# A minibinder against an AlgR-like protein

The binder covered a surface of the alginate biosynthesis regulatory protein AlgR-like protein from Saccharospirillaceae that took in a short helix, a strand with its flanking loops, and a long helical stretch. The binder had 81 residues and met this surface with its first two helices and the loop between them. All structures and binding effects described here were computed, and none was measured.

Target sequence: MRVLVVDDEPLARERLVRFLQDIDDVENIATASSGEEALSKLNDFRADVLLLDIRMPGLNGLSVADRVQQQEQPPAIIFCTAYDDHAMEAFQVRAQSYLLKPIQRQALTDALHTCRRLNRAQVQALDTQQQVDSLSVQHGREKEIWPLSDVYFFRAEQKYVMLFGLHGERVVDESLKALEQRFASSFVRVHRNTLIARARVEKLYRDHEGGYWVRVRGVEEPIAVSRRHAREVRALFD

Starting binder: STPAERRELMEIFISLNEARLVIQALQMYPSPLNRDLIEEVAEDLDRIAGRIDAVRHLPAARGLQEWLDSLRRQVEALQAQ

Predicted starting complex, target first:
């Protein structure tokens, strides 16, 4: 965790730096003595957390926060404020954390814990979406990440599951059963050895011998559908 | 109210605001991996309830209690998902 401490009072700044140094996952600490210096330092110091005094000469902490929130990946902001009846009313309209001066060690620790929980929720959602919306495949000594929209179908061949898609063919380290369970919203089983992308199914038909076939957008040849799975594939057209 | 009581009311307010932020993040970024985070914020709300009870003689405690009750309902909705 990289922290930028912004306060125009040197002793207040030094106090926060001492508290931060005792916190295990705080890796780097930078300081700024003004709102203008803080904005300048954010160009070079990639802060995860901004400890931001509200009342400063010149560019105040609220104005700094408004400018910082326009960045592509803004830091989490923790405002530092004095006790004031009017301060409570101002806080109700902002989606940030607050520390009450004089700042206590436990209060700083708790506010940083909140920032970790906000980040954890976001990261856990992205990890879940990556499992749903993409997969990692091995290609030689390299790993590739494929969006599911680029995948046409999976097929089990001997000891391997093959992926067929926009960028060619790849071996996949997951079983067809695992892929079916993981990607149930995007892929449908059509044969014991084959999963196809739901969004690419264009036509289901029977040949003159009673066999079931499906046409898949981007795949030149039709894909065989087992009788067992034909009902599920037909439901895609309802 | 004493200066100590007014500071405690403000600290309770700040703690509720922190819980609100976590709850909003959990609602914005739903994931089956959030179970532990949901339980953590539920425990935080239980601790805050005890702090509000200790100051219930103060008029401001009623508004804090109503806010806490609202946040608990939101956590219960998250637990049901």
């Amino acid at each position: 965790m990289r922290v930028l401490v912004v306060d125009d009072e040197p002793l207040a700044r030094e106090r926060l730096v001492r508290f931060l140094q005792d916190i295990d996952d705080v890796e780097n600490i930078a300081t700024a003595s003004s709102g203008e210096e803080a904005l300048s330092k954010l160009n070079d110091f990639r802060a995860d957390v901004l400890l931001l005094d509200i009342r400063m000469p010149g560019l105040n902490g609220l104005s700094v926060a408004d400018r910082v929130q326009q960045q592509e990946q803004p830091p989490a902001i923790i405002f530092c404020t004095a006790y004031d009846d009017h301060a409570m009313e101002a806080f109700q309209v902002r989606a940030q954390s607050y520390l009450l001066k004089p700042i206590q060690r436990q209060a700083l620790t708790d506010a940083l814990h909140t920032c970790r929980r906000l980040n954890r929720a976001q990261v856990q959602a992205l990890d879940t979406q990556q499992q749903v919306d993409s997969l990692s495949v091995q290609h030689g000594r390299e790993k590739e990440i494929w969006p599911l929209s680029d995948v046409y179908f999976f097929r089990a061949e001997q000891k391997y599951v093959m992926l067929f898609g926009l960028h060619g063919e790849r071996v996949v380290d997951e079983s067809l059963k695992a892929l079916e369970q993981r990607f149930a919203s995007s892929f449908v089983r059509v044969h014991r050895n084959t999963l196809i992308a739901r969004a690419r199914v264009e036509k289901l038909y029977r040949d003159h011998e009673g066999g079931y076939w499906v046409r898949v957008r981007g795949v030149e040849e039709p894909i065989a559908v087992s009788r067992r799975h034909a009902r599920e594939v037909r439901a895609l057209f309802d | 109210s004493t200066p100590a009581e007014r500071r405690e009311l403000m600290e309770i307010f700040i703690s509720l605001n922190e819980a609100r932020l976590v709850i909003q993040a959990l609602q914005m970024y739903p994931s089956p991996l959030n179970r532990d985070l949901i339980e953590e914020v539920a425990e935080d709300l239980d601790r805050i309830a005890g702090r509000i009870d200790a100051v219930r003689h103060l008029p401001a405690a009623r508004g804090l209690q109503e806010w806490l009750d609202s946040l608990r309902r939101q956590v219960e909705a998250l637990q049901a998902q």

Each mutant was made from the running best and compared with it. Edits always refer to binder residues.

## The early turns of helix 1

In the mutant M10→E/F13→M, both edits replaced hydrophobic side chains: M10 had rested against target M88 and L100, and F13 against M88 and F91. The pair was predicted to strengthen binding greatly and became the running best. E10 kept the L100 contact, while M13 only grazed target Y98. These thinner contacts did not explain the gain, and neither edit could be credited alone.

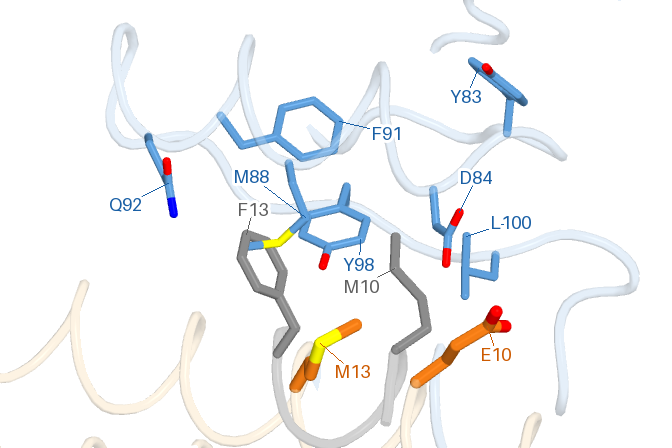
M10→E/F13→M near target M88, F91, Y98 and L100, with old side chains gray, new ones orange and target residues blue. Throughout, dashed lines are the polar contacts of just the one model drawn; a bond that most other predictions lack is treated as absent in the text.

E10→Y put an aromatic ring in place of the glutamate lying on target L100. The calculation disfavored it. Yet Y10 touched target Y83, A87, M88 and L100 and hydrogen-bonded to the backbone of D84 and D85. More contact was evidently not enough, perhaps because this patch suited a flexible side chain better.

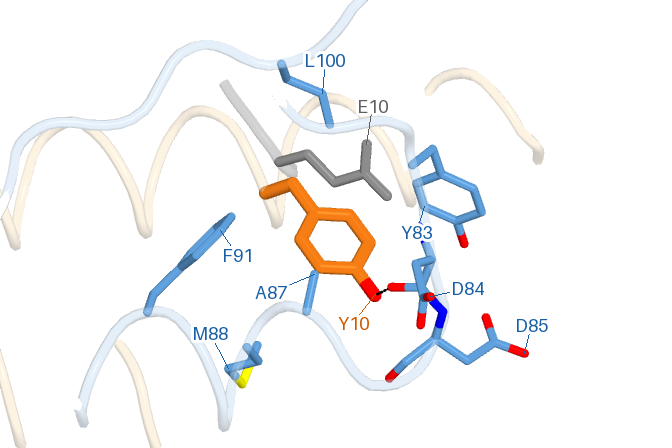
E10→Y with target Y83, D84, D85, A87, M88 and L100.

## The connecting loop and the middle of helix 1

Y29→H/N34→W altered a loop tyrosine that lay on target Q122 and A125, along with a helix 2 asparagine that skimmed A121 and Q124. This mutant was computed to be highly unfavorable, and no reliable bound arrangement emerged. A smaller ring or a crowding tryptophan could have been responsible.

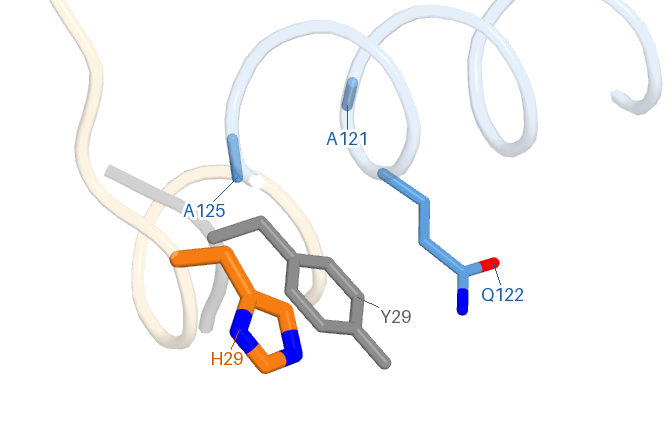
Y29→H, laid onto the earlier design's pose, with target A121, Q122 and A125.

E18 sat against target T114, and R20 brushed F91, Q92 and A95. Changing both, as E18→Y/R20→E, was predicted to weaken binding severely. The binder could not be placed with confidence, so added bulk at 18 and charge reversal at 20 both remained suspects.

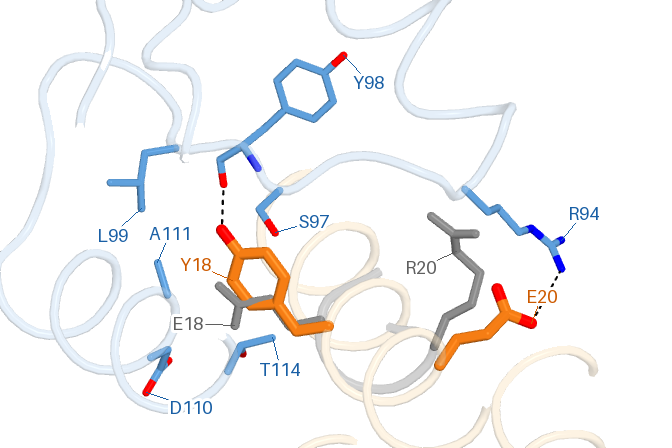
E18→Y/R20→E with target R94, S97, D110 and T114.

E11→K reversed the charge of a residue in marginal contact with target Q104 and A107. The edit was predicted to be very harmful. K11 still grazed Q104 and binder R20 gained contact with target Q92, but binder R7 lost its hydrogen bonds to the backbone of target L100 and P102. A lysine one turn from R7 may have repelled it out of position.

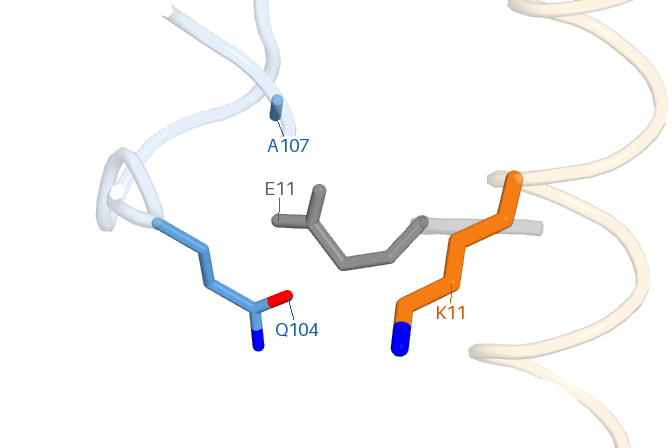
E11→K with target Q104 and A107.

E18→P introduced proline where the glutamate met target T114. It was strongly disfavored by the calculation, which found no dependable pose. Proline lacks the backbone NH that a helix needs and probably distorted helix 1.

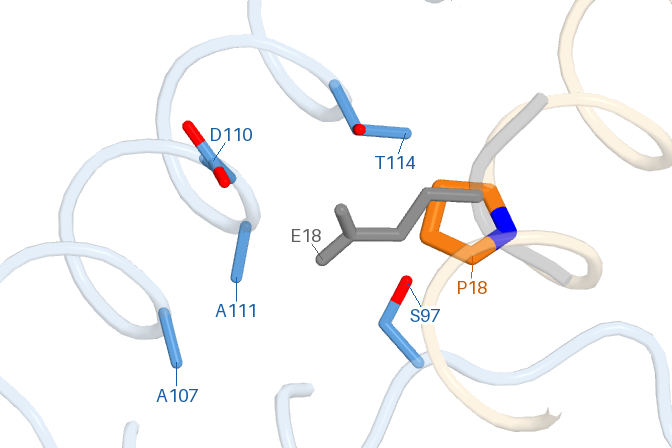
E18→P with target D110, A111 and T114.

R20→T shortened the arginine that lightly touched target F91, Q92 and A95. Binding was predicted to weaken sharply. T20 barely reached A95, and binder N17 came away from target Y98. Threonine is branched close to the backbone and suits helices poorly, so it may have unsettled this segment.

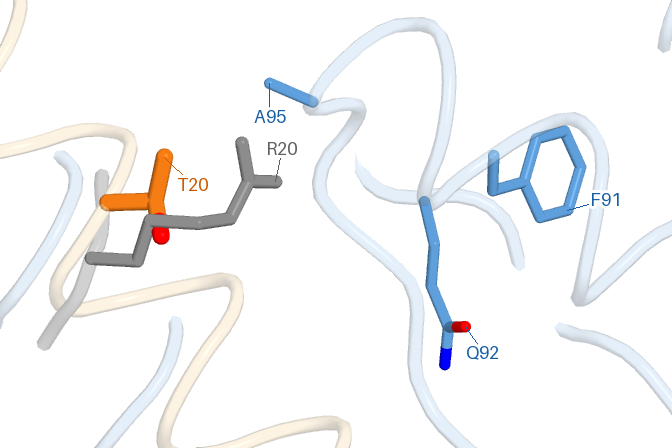
R20→T with target F91, Q92 and A95.

L21→F/L33→Q replaced two leucines, one nestled against target A95 and S97, the other against Q124 from helix 2. The combination was computed to be very unfavorable and yielded no trustworthy complex. Phenylalanine may have been too large, or glutamine too polar.

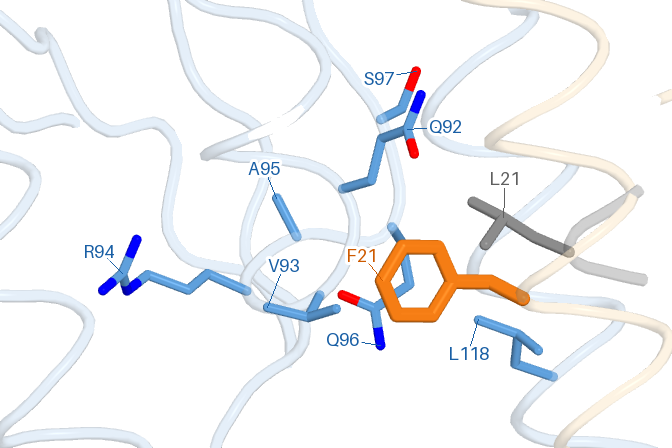
L21→F with target A95, Q96 and S97.

Q24 only skirted target A95, whereas Y29 leaned on Q122 and A125. The mutant Q24→R/Y29→I was predicted to be very harmful. Its placement was uncertain; losing the flat tyrosine ring was one plausible cause, and the added positive charge another.

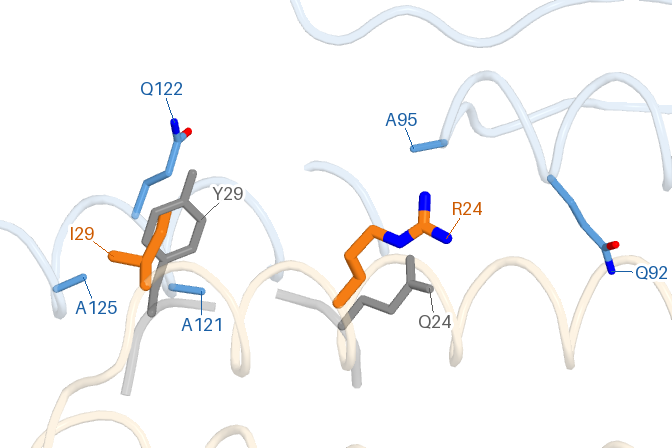
Q24→R/Y29→I with target Q92, A95, Q122 and A125.

## Helix 2 and the target's arginines

L37→H/D44→L changed a leucine packed against target R117, R120 and A121, and an aspartate that formed a salt bridge with R117. The calculation disfavored this heavily and gave no convincing pose. The edits probably inverted a useful arrangement, in which leucine covered the arginines' hydrocarbon stems and an acid met a charged tip.

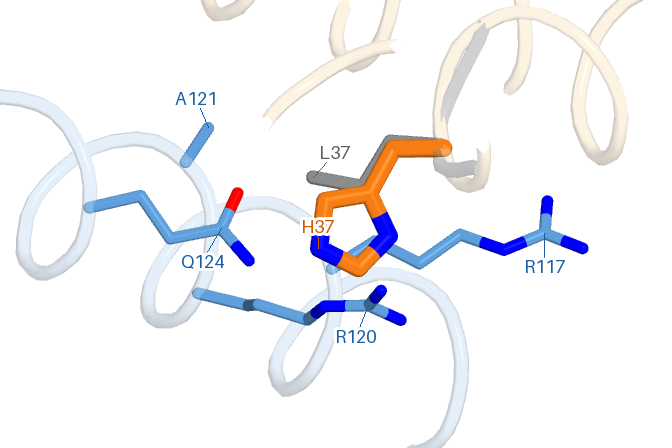
L37→H, laid onto the earlier design's pose, with target R117, R120 and A121.

E40→D took one carbon from the glutamate that paired with target R117 and R120. It was predicted to be harmless but no better, and was not carried forward. D40 lost both salt bridges and hardly touched R117, while binder R47 no longer lay near that same arginine. Relief of this repulsion may have offset the loss.

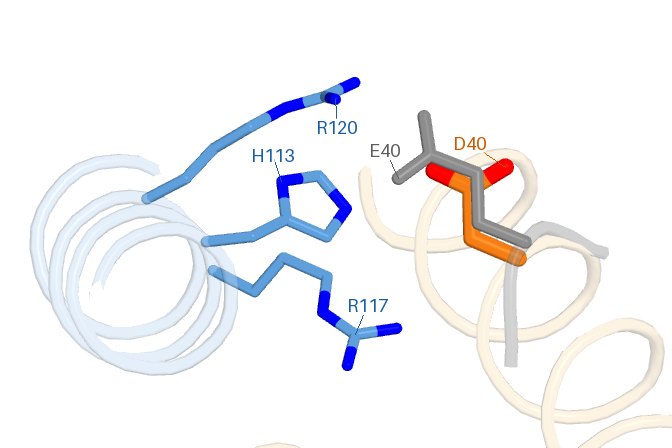
E40→D with target H113, R117 and R120.

P32→S/E40→L removed that bridging glutamate together with a proline resting on target T128. This mutant was predicted to weaken binding greatly, and its position on the target was unresolved. Unlike aspartate, leucine offered the arginines no negative charge, though a looser start to helix 2 could also have mattered.

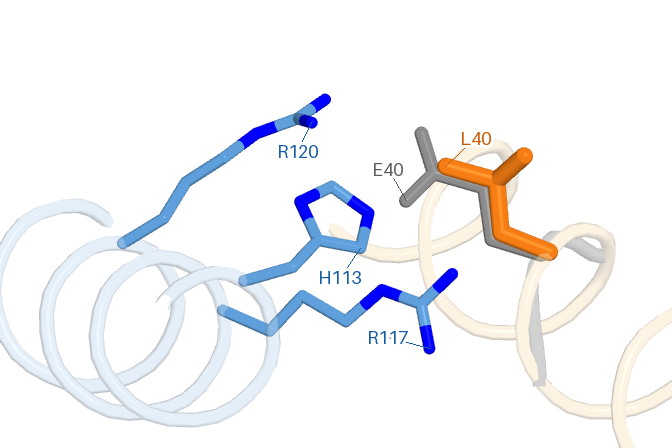
E40→L, laid onto the earlier design's pose, with target H113, R117 and R120.

## Polar contacts along helix 1 and the loop

N17 hydrogen-bonded to the backbone of target Q96 and touched Y98, while Y29 covered Q122 and A125. N17→G/Y29→F was computed to be strongly unfavorable. No credible pose remained. Glycine removed a hydrogen-bonding side chain and probably loosened the helix, so the cost of deleting the tyrosine hydroxyl could not be separated out.

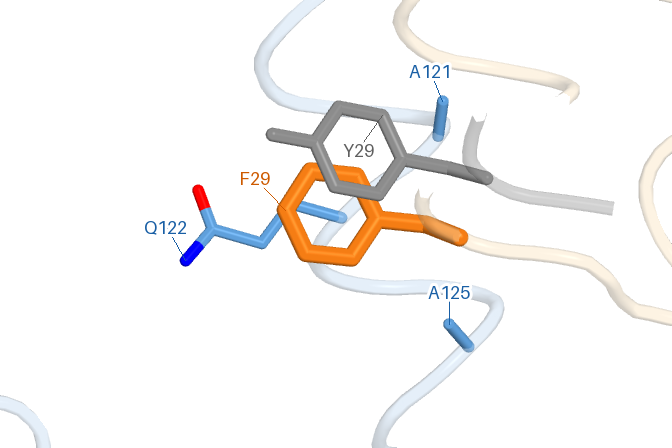
Y29→F with target A121, Q122 and A125.

R7→K/L33→I made two conservative substitutions. R7 had lain on target L100 and hydrogen-bonded to the backbone of L100 and P102, and L33 had met Q124. The predicted effect was very harmful, with no well-defined complex. Lysine offers fewer hydrogen-bonding options than arginine, and isoleucine branches differently from leucine; either could have spoiled the fit.

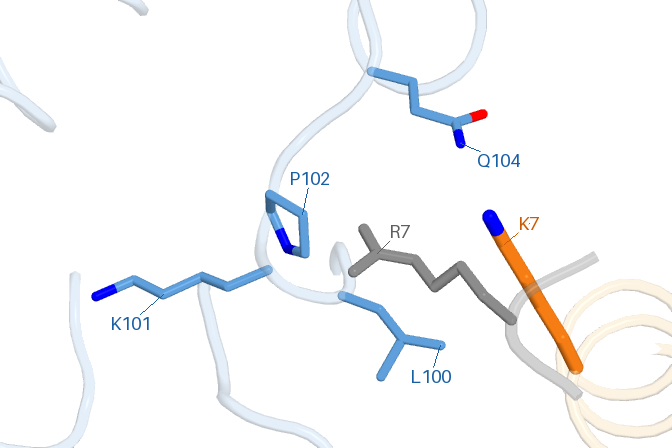
R7→K with target L100, K101, P102 and Q104.

E18→N exchanged the glutamate on target T114 for a shorter, neutral amide. The calculation favored it, and it became the running best. N18 still touched T114, while binder R7 and E11 gained packing against target Q104, and binder I14 against target L99. Shedding length and a negative charge near target D110 may have let helix 1 settle closer.

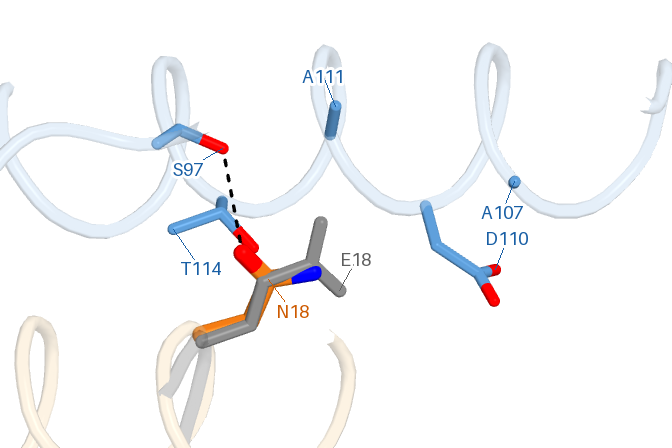
E18→N with target A107, D110, A111 and T114.

N18→D/Y29→E placed acids at the asparagine on target T114 and at the tyrosine, which now hydrogen-bonded to Q122 as well as covering Q122 and A125. A large weakening of binding was predicted. D18 stayed on T114, but E29 kept only A125, and the new contacts of binder E11 and I14 disappeared. Both the restored charge at 18 and the missing ring may have contributed.

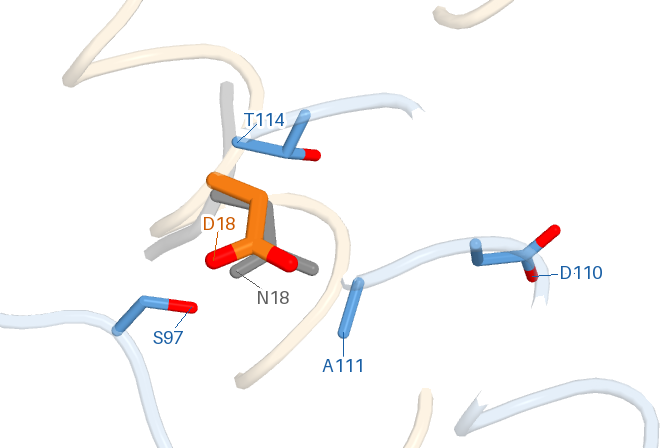
N18→D with target S97, D110, A111 and T114.

R7→K was then tried alone, replacing an arginine that bonded to the backbone of target L100 and P102 and packed against L100 and Q104. It was computed to be unfavorable. K7 merely brushed Q104, and binder E11 and I14 lost their hold on target Q104 and L99. New contacts with target M88 and L118 did not compensate, suggesting that positive charge alone could not replace arginine's forked tip.

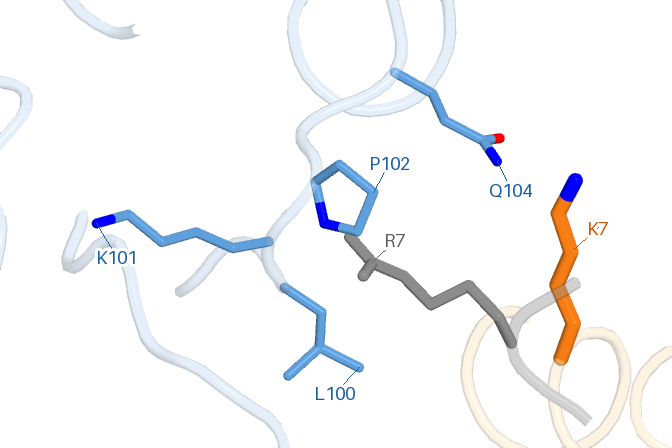
R7→K with target L100, P102 and Q104.

R7→Q offered a neutral amide in place of the same backbone-bonded arginine. This edit was predicted to be harmful. Like lysine, Q7 scarcely reached target Q104, and the same E11 and I14 contacts went. Arginine's reach and multiple hydrogen-bond donors probably held this end of helix 1 in place.

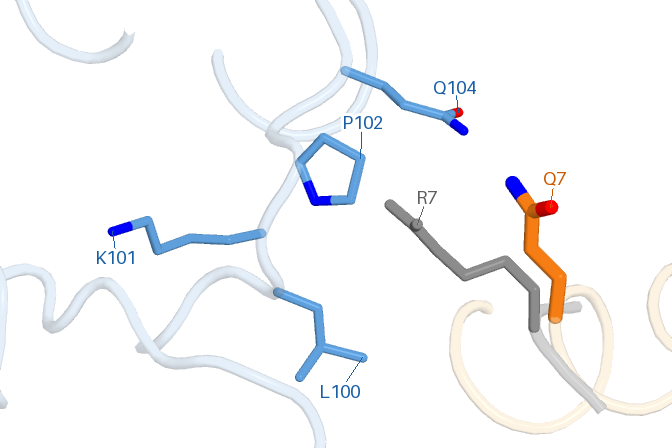
R7→Q with target L100, K101, P102 and Q104.

## The resulting interface

The best design overall carried M10→E/F13→M/E18→N. It was predicted to bind far more strongly than the starting design, with a confidently modelled interface.

Final binder: STPAERRELEEIMISLNNARLVIQALQMYPSPLNRDLIEEVAEDLDRIAGRIDAVRHLPAARGLQEWLDSLRRQVEALQAQ

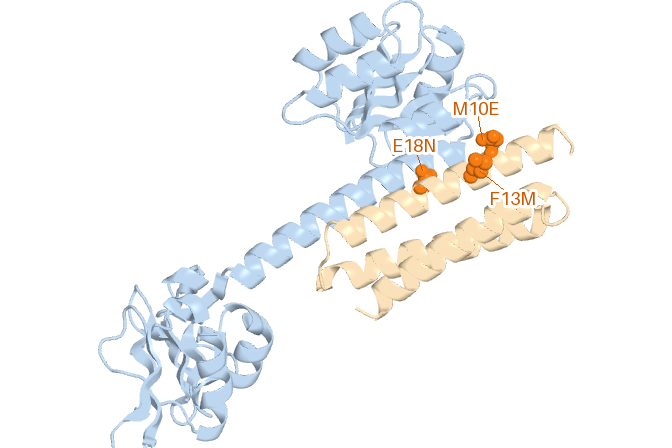
The whole final complex, with the target pale blue, the binder pale orange and side chains that differ from the start as orange spheres.

Along helix 1, the predictions favored arginine at 7 for the backbone of target L100 and P102, glutamate over lysine at 11, and a small neutral amide at 18 against target T114. They preferred E10 and M13 as a pair, and arginine over threonine at 20. Binder I14, N17 and L21 covered the target from A95 to L99.

Elsewhere, the favored design kept Y29 on target Q122 and A125, S31 hydrogen-bonded to Q124 and T128, and P32 and L33 against those same two residues. Target R117 and R120 were met by a hydrophobic L37 and acids at 40 and 44, with aspartate tolerated at 40. Support for Y29, N17, L21 and the helix 2 residues was less direct, since the losses there came from paired edits.

The predictions argued against proline at 18, tyrosine at 10, lysine or glutamine at 7, and mutants that stripped an acid from the face opposite the target's arginines. Extra contacts alone did not make a design more favorable.